A glutamate on a helix marks one end of the site studied here, on an ABM domain-containing protein from Alteromonadales. From it the site runs across a nonpolar patch to a strand and nearby loops. The binder is a nanobody, numbered sequentially along its chain.

Target sequence: MITVLFRWDIKPQYEQAFKEGWSEIIHRNIEKYGALGSRLHKTHDNQWISYSQWSSEQHYKNAQNCQDKHEQARIKMVTAIQKSYEPIIMVPMLDHLLASETSIPQLLP

Starting binder: QVQLVESGGALVQPGGSLRLSCAASGFTSRIKFMRWYRQAPGKEREWVAGMLLDSGATSYEDSVKGRFTISRDDARNTVYLQMNSLKPEDTAVYYCNVLEGNEYWGQGTQVTVSS

The two are predicted to dock like this:
């Protein structure tokens, strides 16, 4: 298992389009490419950060290089992006996360 | 040196048509996203249309759907915005924009729709 951190600066007027496009891509990645789930976060200075889990680095690479571009979702995200940062690939070293019924809202497209 | 140059802005009557061009240079072959923005006097710059250059897929802001069309000429490294059925509210400076990590902007071209 690996984790990947993505960061973006997002134009505030297009945040809904970003959330919709991001959610569609994550759903596809879980269904087809071995993604284990993701969480999307917003900072107080309007930077957006996703924390994504993958079965392996190869599963992540396959998703990044797929011919299925999911074009409508991609263009929704890209419309909102002001800046994209280099992704950070991480290996979990210790895990003290609780299995939780966290009431973080699941955003629907 | 990265450079985007817009051209084709003009004064046109309502209902008229205009084609804007954006010539890109100094970018690597990895340009994947091209966007058109506009800024009307006293307003914030707003997104108008975008194209995924790897697939040709396009998307448009609701007020321009059916009137504006993005196209490209790969041989000339140029992207176009065809604007039909122009309205006074389309009056703005139009900007070409490329997202490649950061945003890159052209200088803009003035479009004025007035009778």
């Amino acid at each position: 298992m690996i984790t990947v951190l993505f960061r973006w600066d997002i134009k505030p007027q297009y945040e809904q389009a970003f959330k919709e496009g991001w959610s569609e891509i994550i759903h596809r990645n879980i269904e087809k490419y071995g993604a284990l789930g993701s969480r999307l976060h917003k900072t107080h200075d309007n930077q957006w950060i996703s924390y994504s889990q993958w079965s392996s680095e190869q599963h992540y690479k396959n998703a990044q290089n797929c011919q299925d571009k999911h074009e409508q979702a991609r263009i929704k995200m890209v419309t909102a992006i002001q800046k994209s940062y280099e992704p950070i690939i991480m290996v979990p070293m210790l895990d003290h996360l609780l299995a939780s019924e966290t009431s973080i809202p699941q955003l629907l497209p | 040196q990265v450079q985007l140059v817009e051209s084709g802005g003009a004064l046109v009557q309502p209902g008229g048509s205009l084609r804007l061009s954006c010539a890109a240079s100094g970018f690597t072959s990895r340009i994947k996203f091209m966007r058109w923005y506009r800024q009307a006097p006293g307003k914030e710059r707003e997104w108008v249309a975008g194209m995924l250059l790897d697939s040709g897929a396009t998307s448009y802001e609701d007020s321009v759907k059916g009137r504006f069309t993005i196209s490209r000429d790969d041989a000339r490294n140029t992207v176009y915005l065809q604007m039909n059925s122009l309205k006074p509210e389309d009056t703005a400076v139009y900007y070409c924009n490329v997202l490649e990590g950061n945003e890159y902007w052209g200088q803009g071209t003035q479009v004025t729709v007035s009778s």

All structures and binding changes here come from a computer model assessing predicted interfaces, and none is measured.

At the start, the binder's CDR2 lies against target E71, R74 and I75. CDR1 reaches target V78, framework Y37 and W47 meet target K11, Y14 and T79, and CDR3 follows the target from I81 to S84. Each mutant is compared with the parent, the best design up to that point.

Should the binder carry G to R at position 50 and S to V at position 59, both in CDR2, its predicted affinity falls sharply. In the parent, G50 grazes target I75 and S59 rests against it. The mutant has no reliable pose. A long, charged arginine may not fit where glycine sat, though the valine could also contribute.

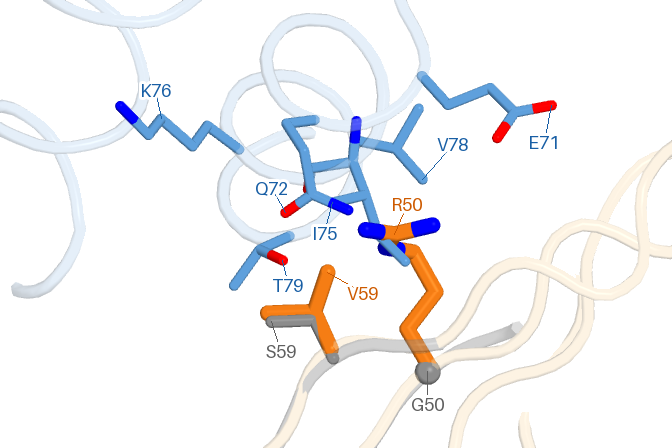
G to R at 50 and S to V at 59, overlaid on the parent's pose near target I75, with old side chains gray, new ones orange and target residues blue. In every panel, a dashed line is a polar contact in that particular model; the description keeps to bonds found in a majority of the models.

If F to Y at position 33 in CDR1 and S to H at position 55 in CDR2 are applied, modelled binding drops steeply. Parent F33 lies against target V78, and S55 against E71. The mutant cannot be placed with confidence, so the effects of the added hydroxyl and the bulkier histidine remain unresolved.

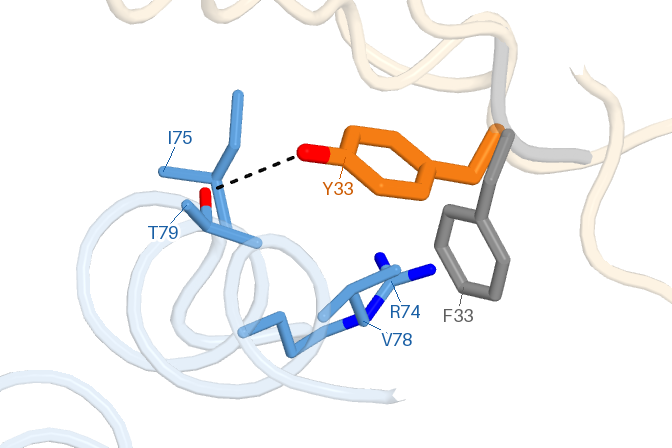
F to Y at 33, with target R74, I75, V78 and T79.

In predicted binding, R to M at position 35 in CDR1 with S to T at position 55 is an improvement. R35 hydrogen-bonds to the backbone of target V78 and I81, but holds its positive charge near K11. M35 instead nestles against V78 and T79, plausibly relieving repulsion while covering nonpolar surface. T55 adds a hydrogen bond to target E71 and touches K69.

Elsewhere, binder Y37 gains a hydrogen bond to the target's T79 backbone, and S59 and the T58 backbone bond to Q72, while N102 loses its bond to K83. This mutant becomes the parent.

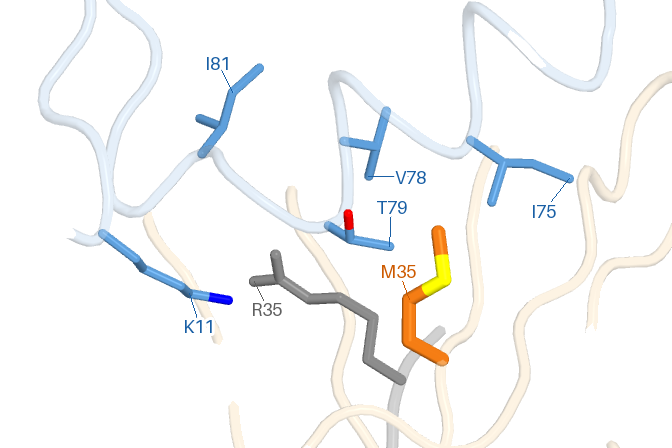
R to M at 35, with target K11, V78, T79 and I81.

With G to S at position 101 and E to I at position 103, both in CDR3, expected affinity falls a long way. Parent G101 pairs backbone to backbone with target S84, while E103 forms a salt bridge with K11 and leans on Q82. No dependable pose emerges. Isoleucine cannot pair with a lysine's charge, which may explain part of the loss.

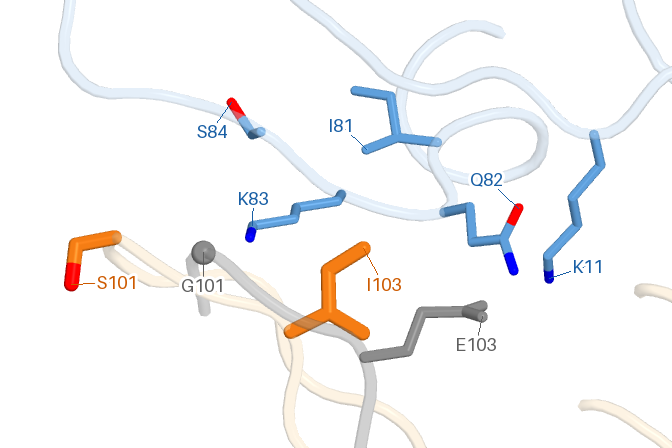
G to S at 101 and E to I at 103, with target K11, Q82, K83 and S84.

If M to W at position 35 and S to K at position 59 are applied, computed binding goes far down. Parent M35 fits against target V78 and T79, and S59 bonds to Q72 beside I75. The mutant's placement is uncertain. Both replacements are larger, so crowding is a reasonable guess.

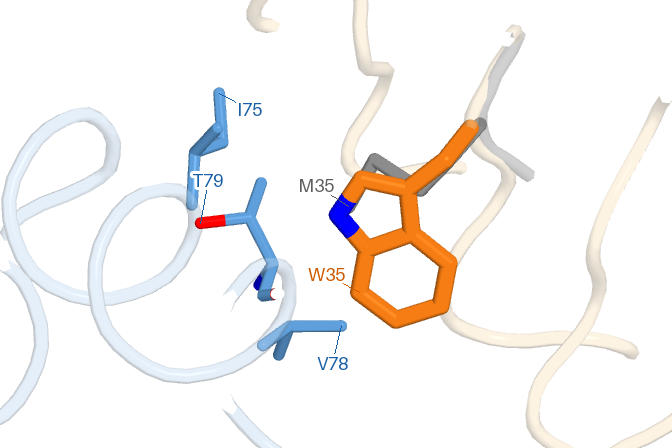
M to W at 35, overlaid on the parent's pose near target I75, V78 and T79.

N to D at position 102 with E to A at position 103, both in CDR3, is a predicted step backward. D102 adds a salt bridge to the existing contact with target K83, and binder W47 gains a hydrogen bond to T79. A103 pairs with the backbone of target Q82 but gives up the salt bridge to K11. The new bonds apparently do not make up for the old one.

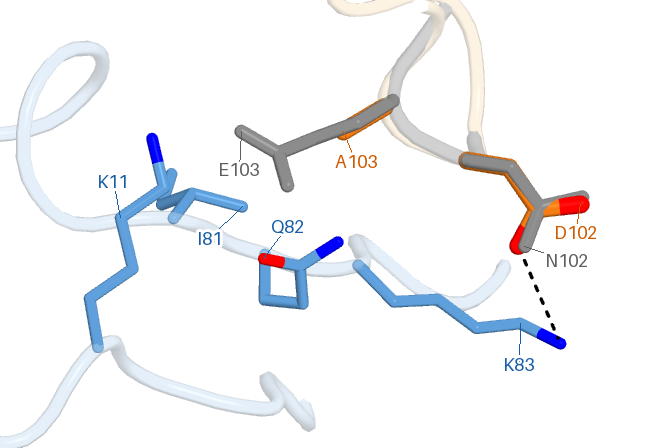
N to D at 102 and E to A at 103, with target K11, Q82 and K83.

Should the binder carry G to A at position 101 and N to K at position 102, its modelled affinity holds about steady. A101 keeps the backbone bond to target S84, and K102 lies along K83 as asparagine did. Tolerance of a lysine beside a lysine suggests that charge matters little at 102. The parent is kept.

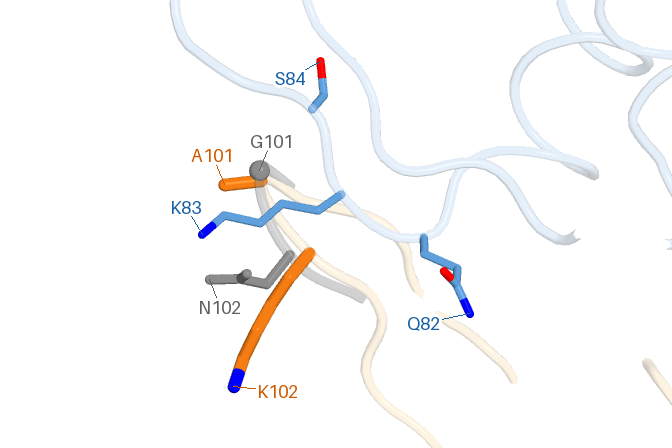
G to A at 101 and N to K at 102, with target Q82, K83 and S84.

If D to N at position 54 in CDR2 and L to V at position 99 in CDR3 are applied, predicted binding goes down. Neutral N54 loses the salt bridge to target R74 and finds no lasting contact. L99 spans target V78 and I81, whereas the shorter valine reaches only I81. Binder N102 also leaves K83. Lost charge pairing and thinner nonpolar contact could each be responsible.

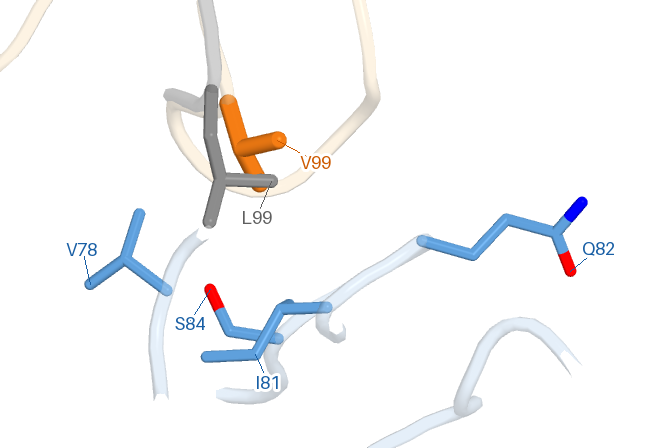
L to V at 99, with target V78, I81, Q82 and S84.

In computed binding, T to I at position 58 in CDR2 with G to S at position 101 is a large step backward. Yet I58 keeps the backbone hydrogen bond to target Q72, and S101 keeps the one to S84. The contacts do not explain the loss.

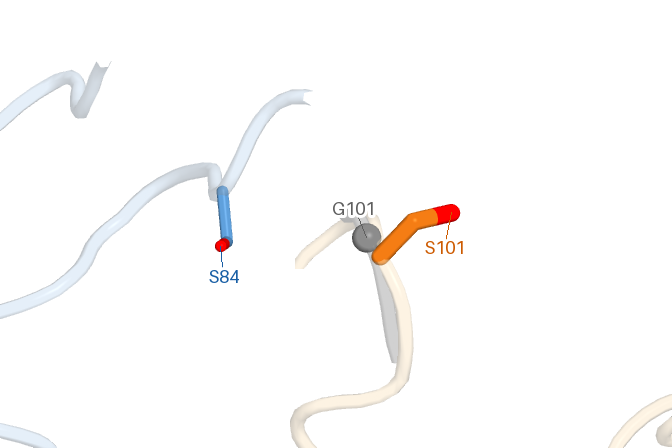
G to S at 101, with target S84.

With L to P at position 52 and A to I at position 57, both in CDR2, expected affinity falls sharply. Parent L52 covers target E71, R74 and I75, and A57 sits against E71. The model settles on no convincing arrangement. Proline may distort the loop, or isoleucine may crowd the target helix.

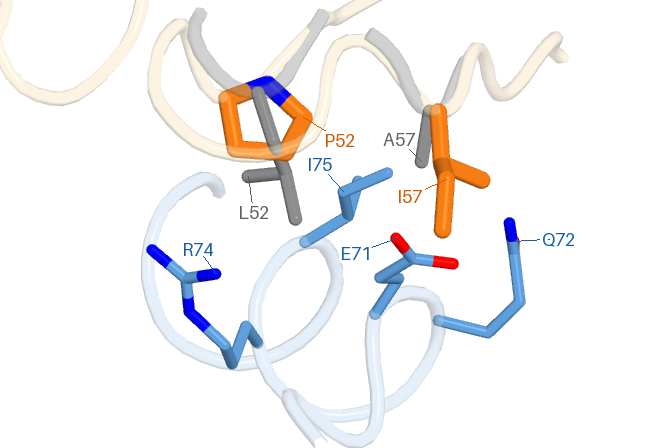
L to P at 52 and A to I at 57, overlaid on the parent's pose near target E71, Q72, R74 and I75.

If L to S at position 52 and N to I at position 102 are applied, predicted binding goes up. S52 gives up leucine's contacts with target R74 and I75 but hydrogen-bonds to E71, while I102 stays against K83. Binder F33 now reaches R74 and I75, and M35 reaches I75, perhaps because the smaller serine lets CDR1 settle closer.

The gain comes even though binder D54 loses its salt bridge to R74, and T55 loses both its bond to E71 and its contact with K69. Both substitutions carry forward into the new parent.

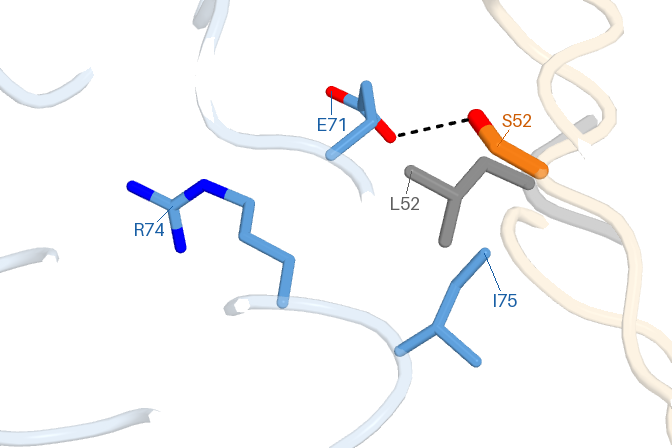
L to S at 52, with target E71, R74 and I75.

T to D at position 55 with G to V at position 101 puts modelled binding far behind the parent's. T55 rests on target E71, but D55 scarcely reaches it, as might be expected of like charges. V101 keeps the backbone bond to target S84 and adds contact with K83, and binder W47 bonds to T79. Repulsion is a plausible cause, although strain from the branched valine cannot be excluded.

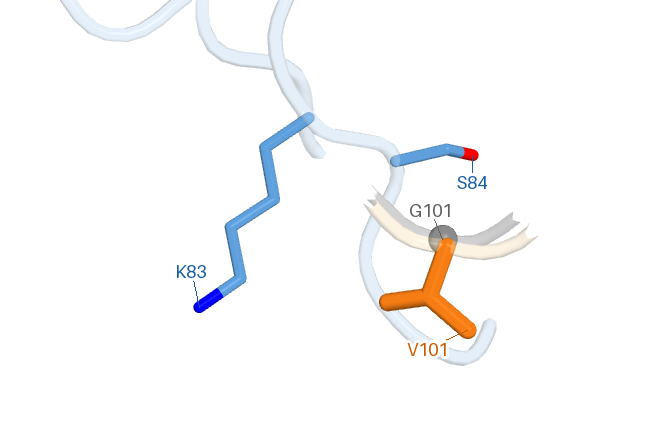
G to V at 101, with target K83 and S84.

Should the binder carry T to A at position 55 and G to S at position 101, its predicted affinity is roughly unchanged. A55 still touches target E71, and S101 retains the backbone bond to S84. Serine is therefore tolerable at 101 in this setting, which casts suspicion on its partners in the earlier mutants. The parent stays.

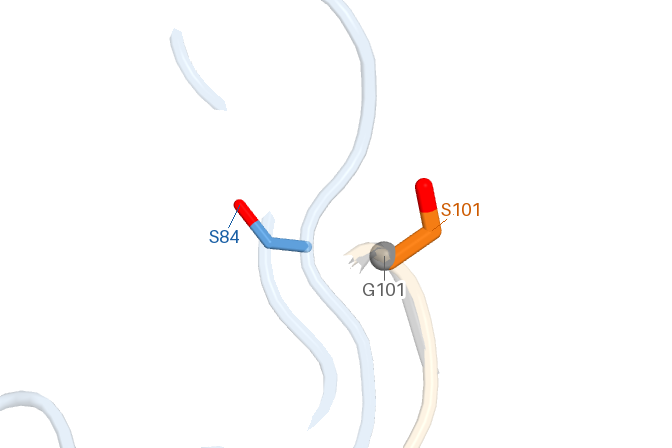
G to S at 101, with target S84.

If F to Y at position 33 and E to L at position 100 in CDR3 are applied, computed binding rises. Y33 keeps the ring against target I75 and V78 and trades contact with R74 for a hydrogen bond to E71. Binder T55 also regains its bond to E71. Position 100 has no persistent target contact before or after, so the tyrosine is the likelier contributor, though it is not tested alone. Its earlier poor showing may reflect the accompanying H55 or the different parent. This mutant becomes the parent.

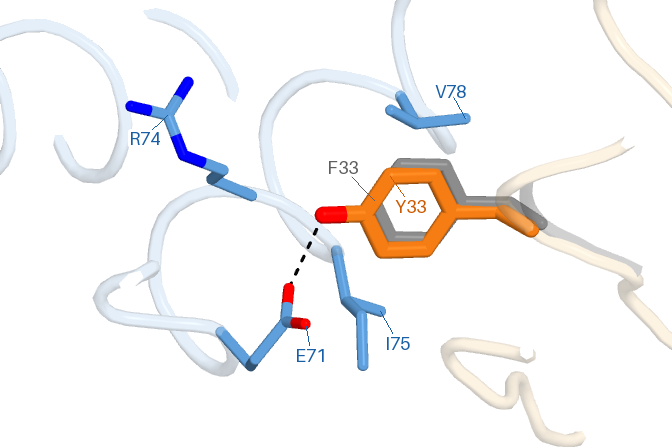
F to Y at 33, with target E71, R74, I75 and V78.

In predicted binding, Y to R at position 33 with I to A at position 102 is a major setback. Parent Y33 bonds to target E71 and covers I75 and V78, while I102 lies along K83. The mutant yields no trustworthy pose. Arginine could in principle pair with E71, but it probably suits the nonpolar patch less well than a ring.

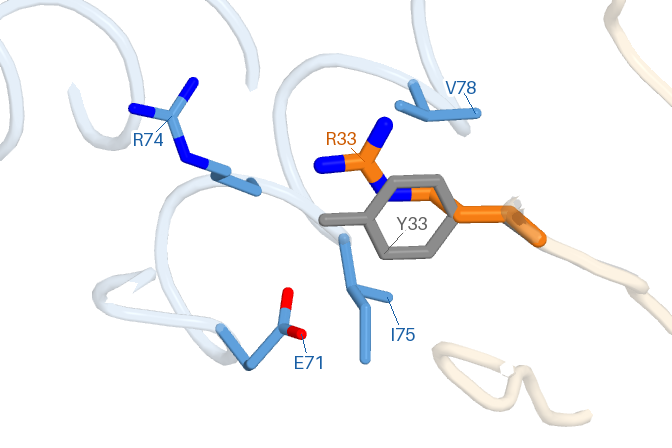
Y to R at 33, overlaid on the parent's pose near target E71, R74, I75 and V78.

With Y to R at position 33 and E to Y at position 103, expected affinity falls steeply. This removes both the ring over target I75 and V78 and the charge that pairs with K11, and the pose is again unresolved. The repeat strengthens the case against R33 without isolating it.

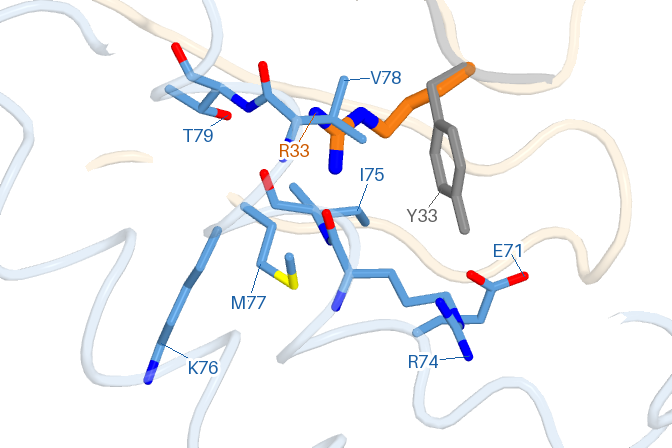
Y to R at 33, overlaid on the parent's pose near target E71, R74, I75 and V78.

If Y to V at position 33 and L to N at position 99 are applied, modelled binding goes far down. V33 touches only target V78, losing E71 and I75. N99 swaps leucine's nonpolar contact with V78 and I81 for a hydrogen bond to the I81 backbone. Binder M35 gains contact with T79, but S59 loses its bond to Q72. Both substitutions leave the nonpolar patch less covered, which likely contributes to the loss.

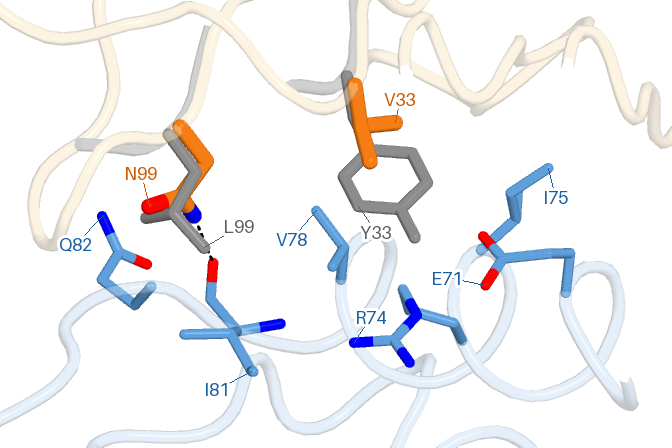
Y to V at 33 and L to N at 99, with target E71, I75, V78 and I81.

The best design overall carries Y33, M35, S52, T55, L100 and I102. It has a confidently modelled interface and is predicted to bind far better than the starting nanobody.

Final binder: QVQLVESGGALVQPGGSLRLSCAASGFTSRIKYMMWYRQAPGKEREWVAGMSLDTGATSYEDSVKGRFTISRDDARNTVYLQMNSLKPEDTAVYYCNVLLGIEYWGQGTQVTVSS

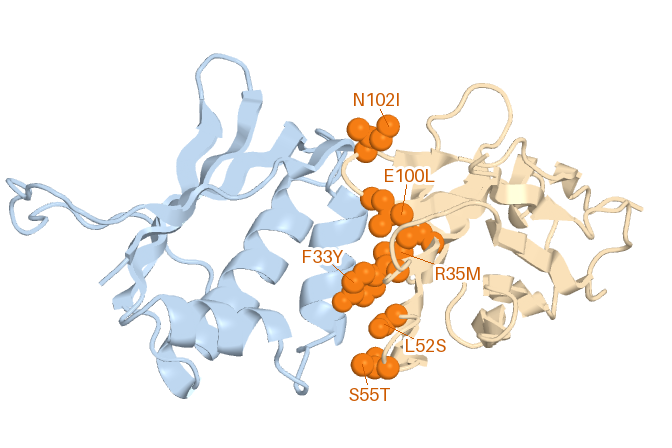
The final complex, with the target pale blue, the binder pale orange and side chains that differ from the start as orange spheres.

The predictions favor a binder that covers target I75, V78 and I81 with nonpolar side chains: an aromatic ring at 33, methionine at 35 and leucine at 99. Around target E71 they favor neutral hydroxyls, from Y33, S52 and T55, although alanine is tolerated at 55. Binder S59 and the backbone at 58 hold target Q72, and framework Y37 and W47 hold K11, Y14 and T79. In CDR3, the predictions favor keeping glutamate at 103 opposite target K11 and a small residue at 101, whose backbone pairs with S84. Position 102 appears more permissive.

Since substitutions come in pairs, the cautions are inferences. The predictions argue against like charges near target K11 or E71, bulky replacements at binder positions 35, 50, 57 and 59, proline at 52, and changes at 33 or 99 that uncover the nonpolar patch.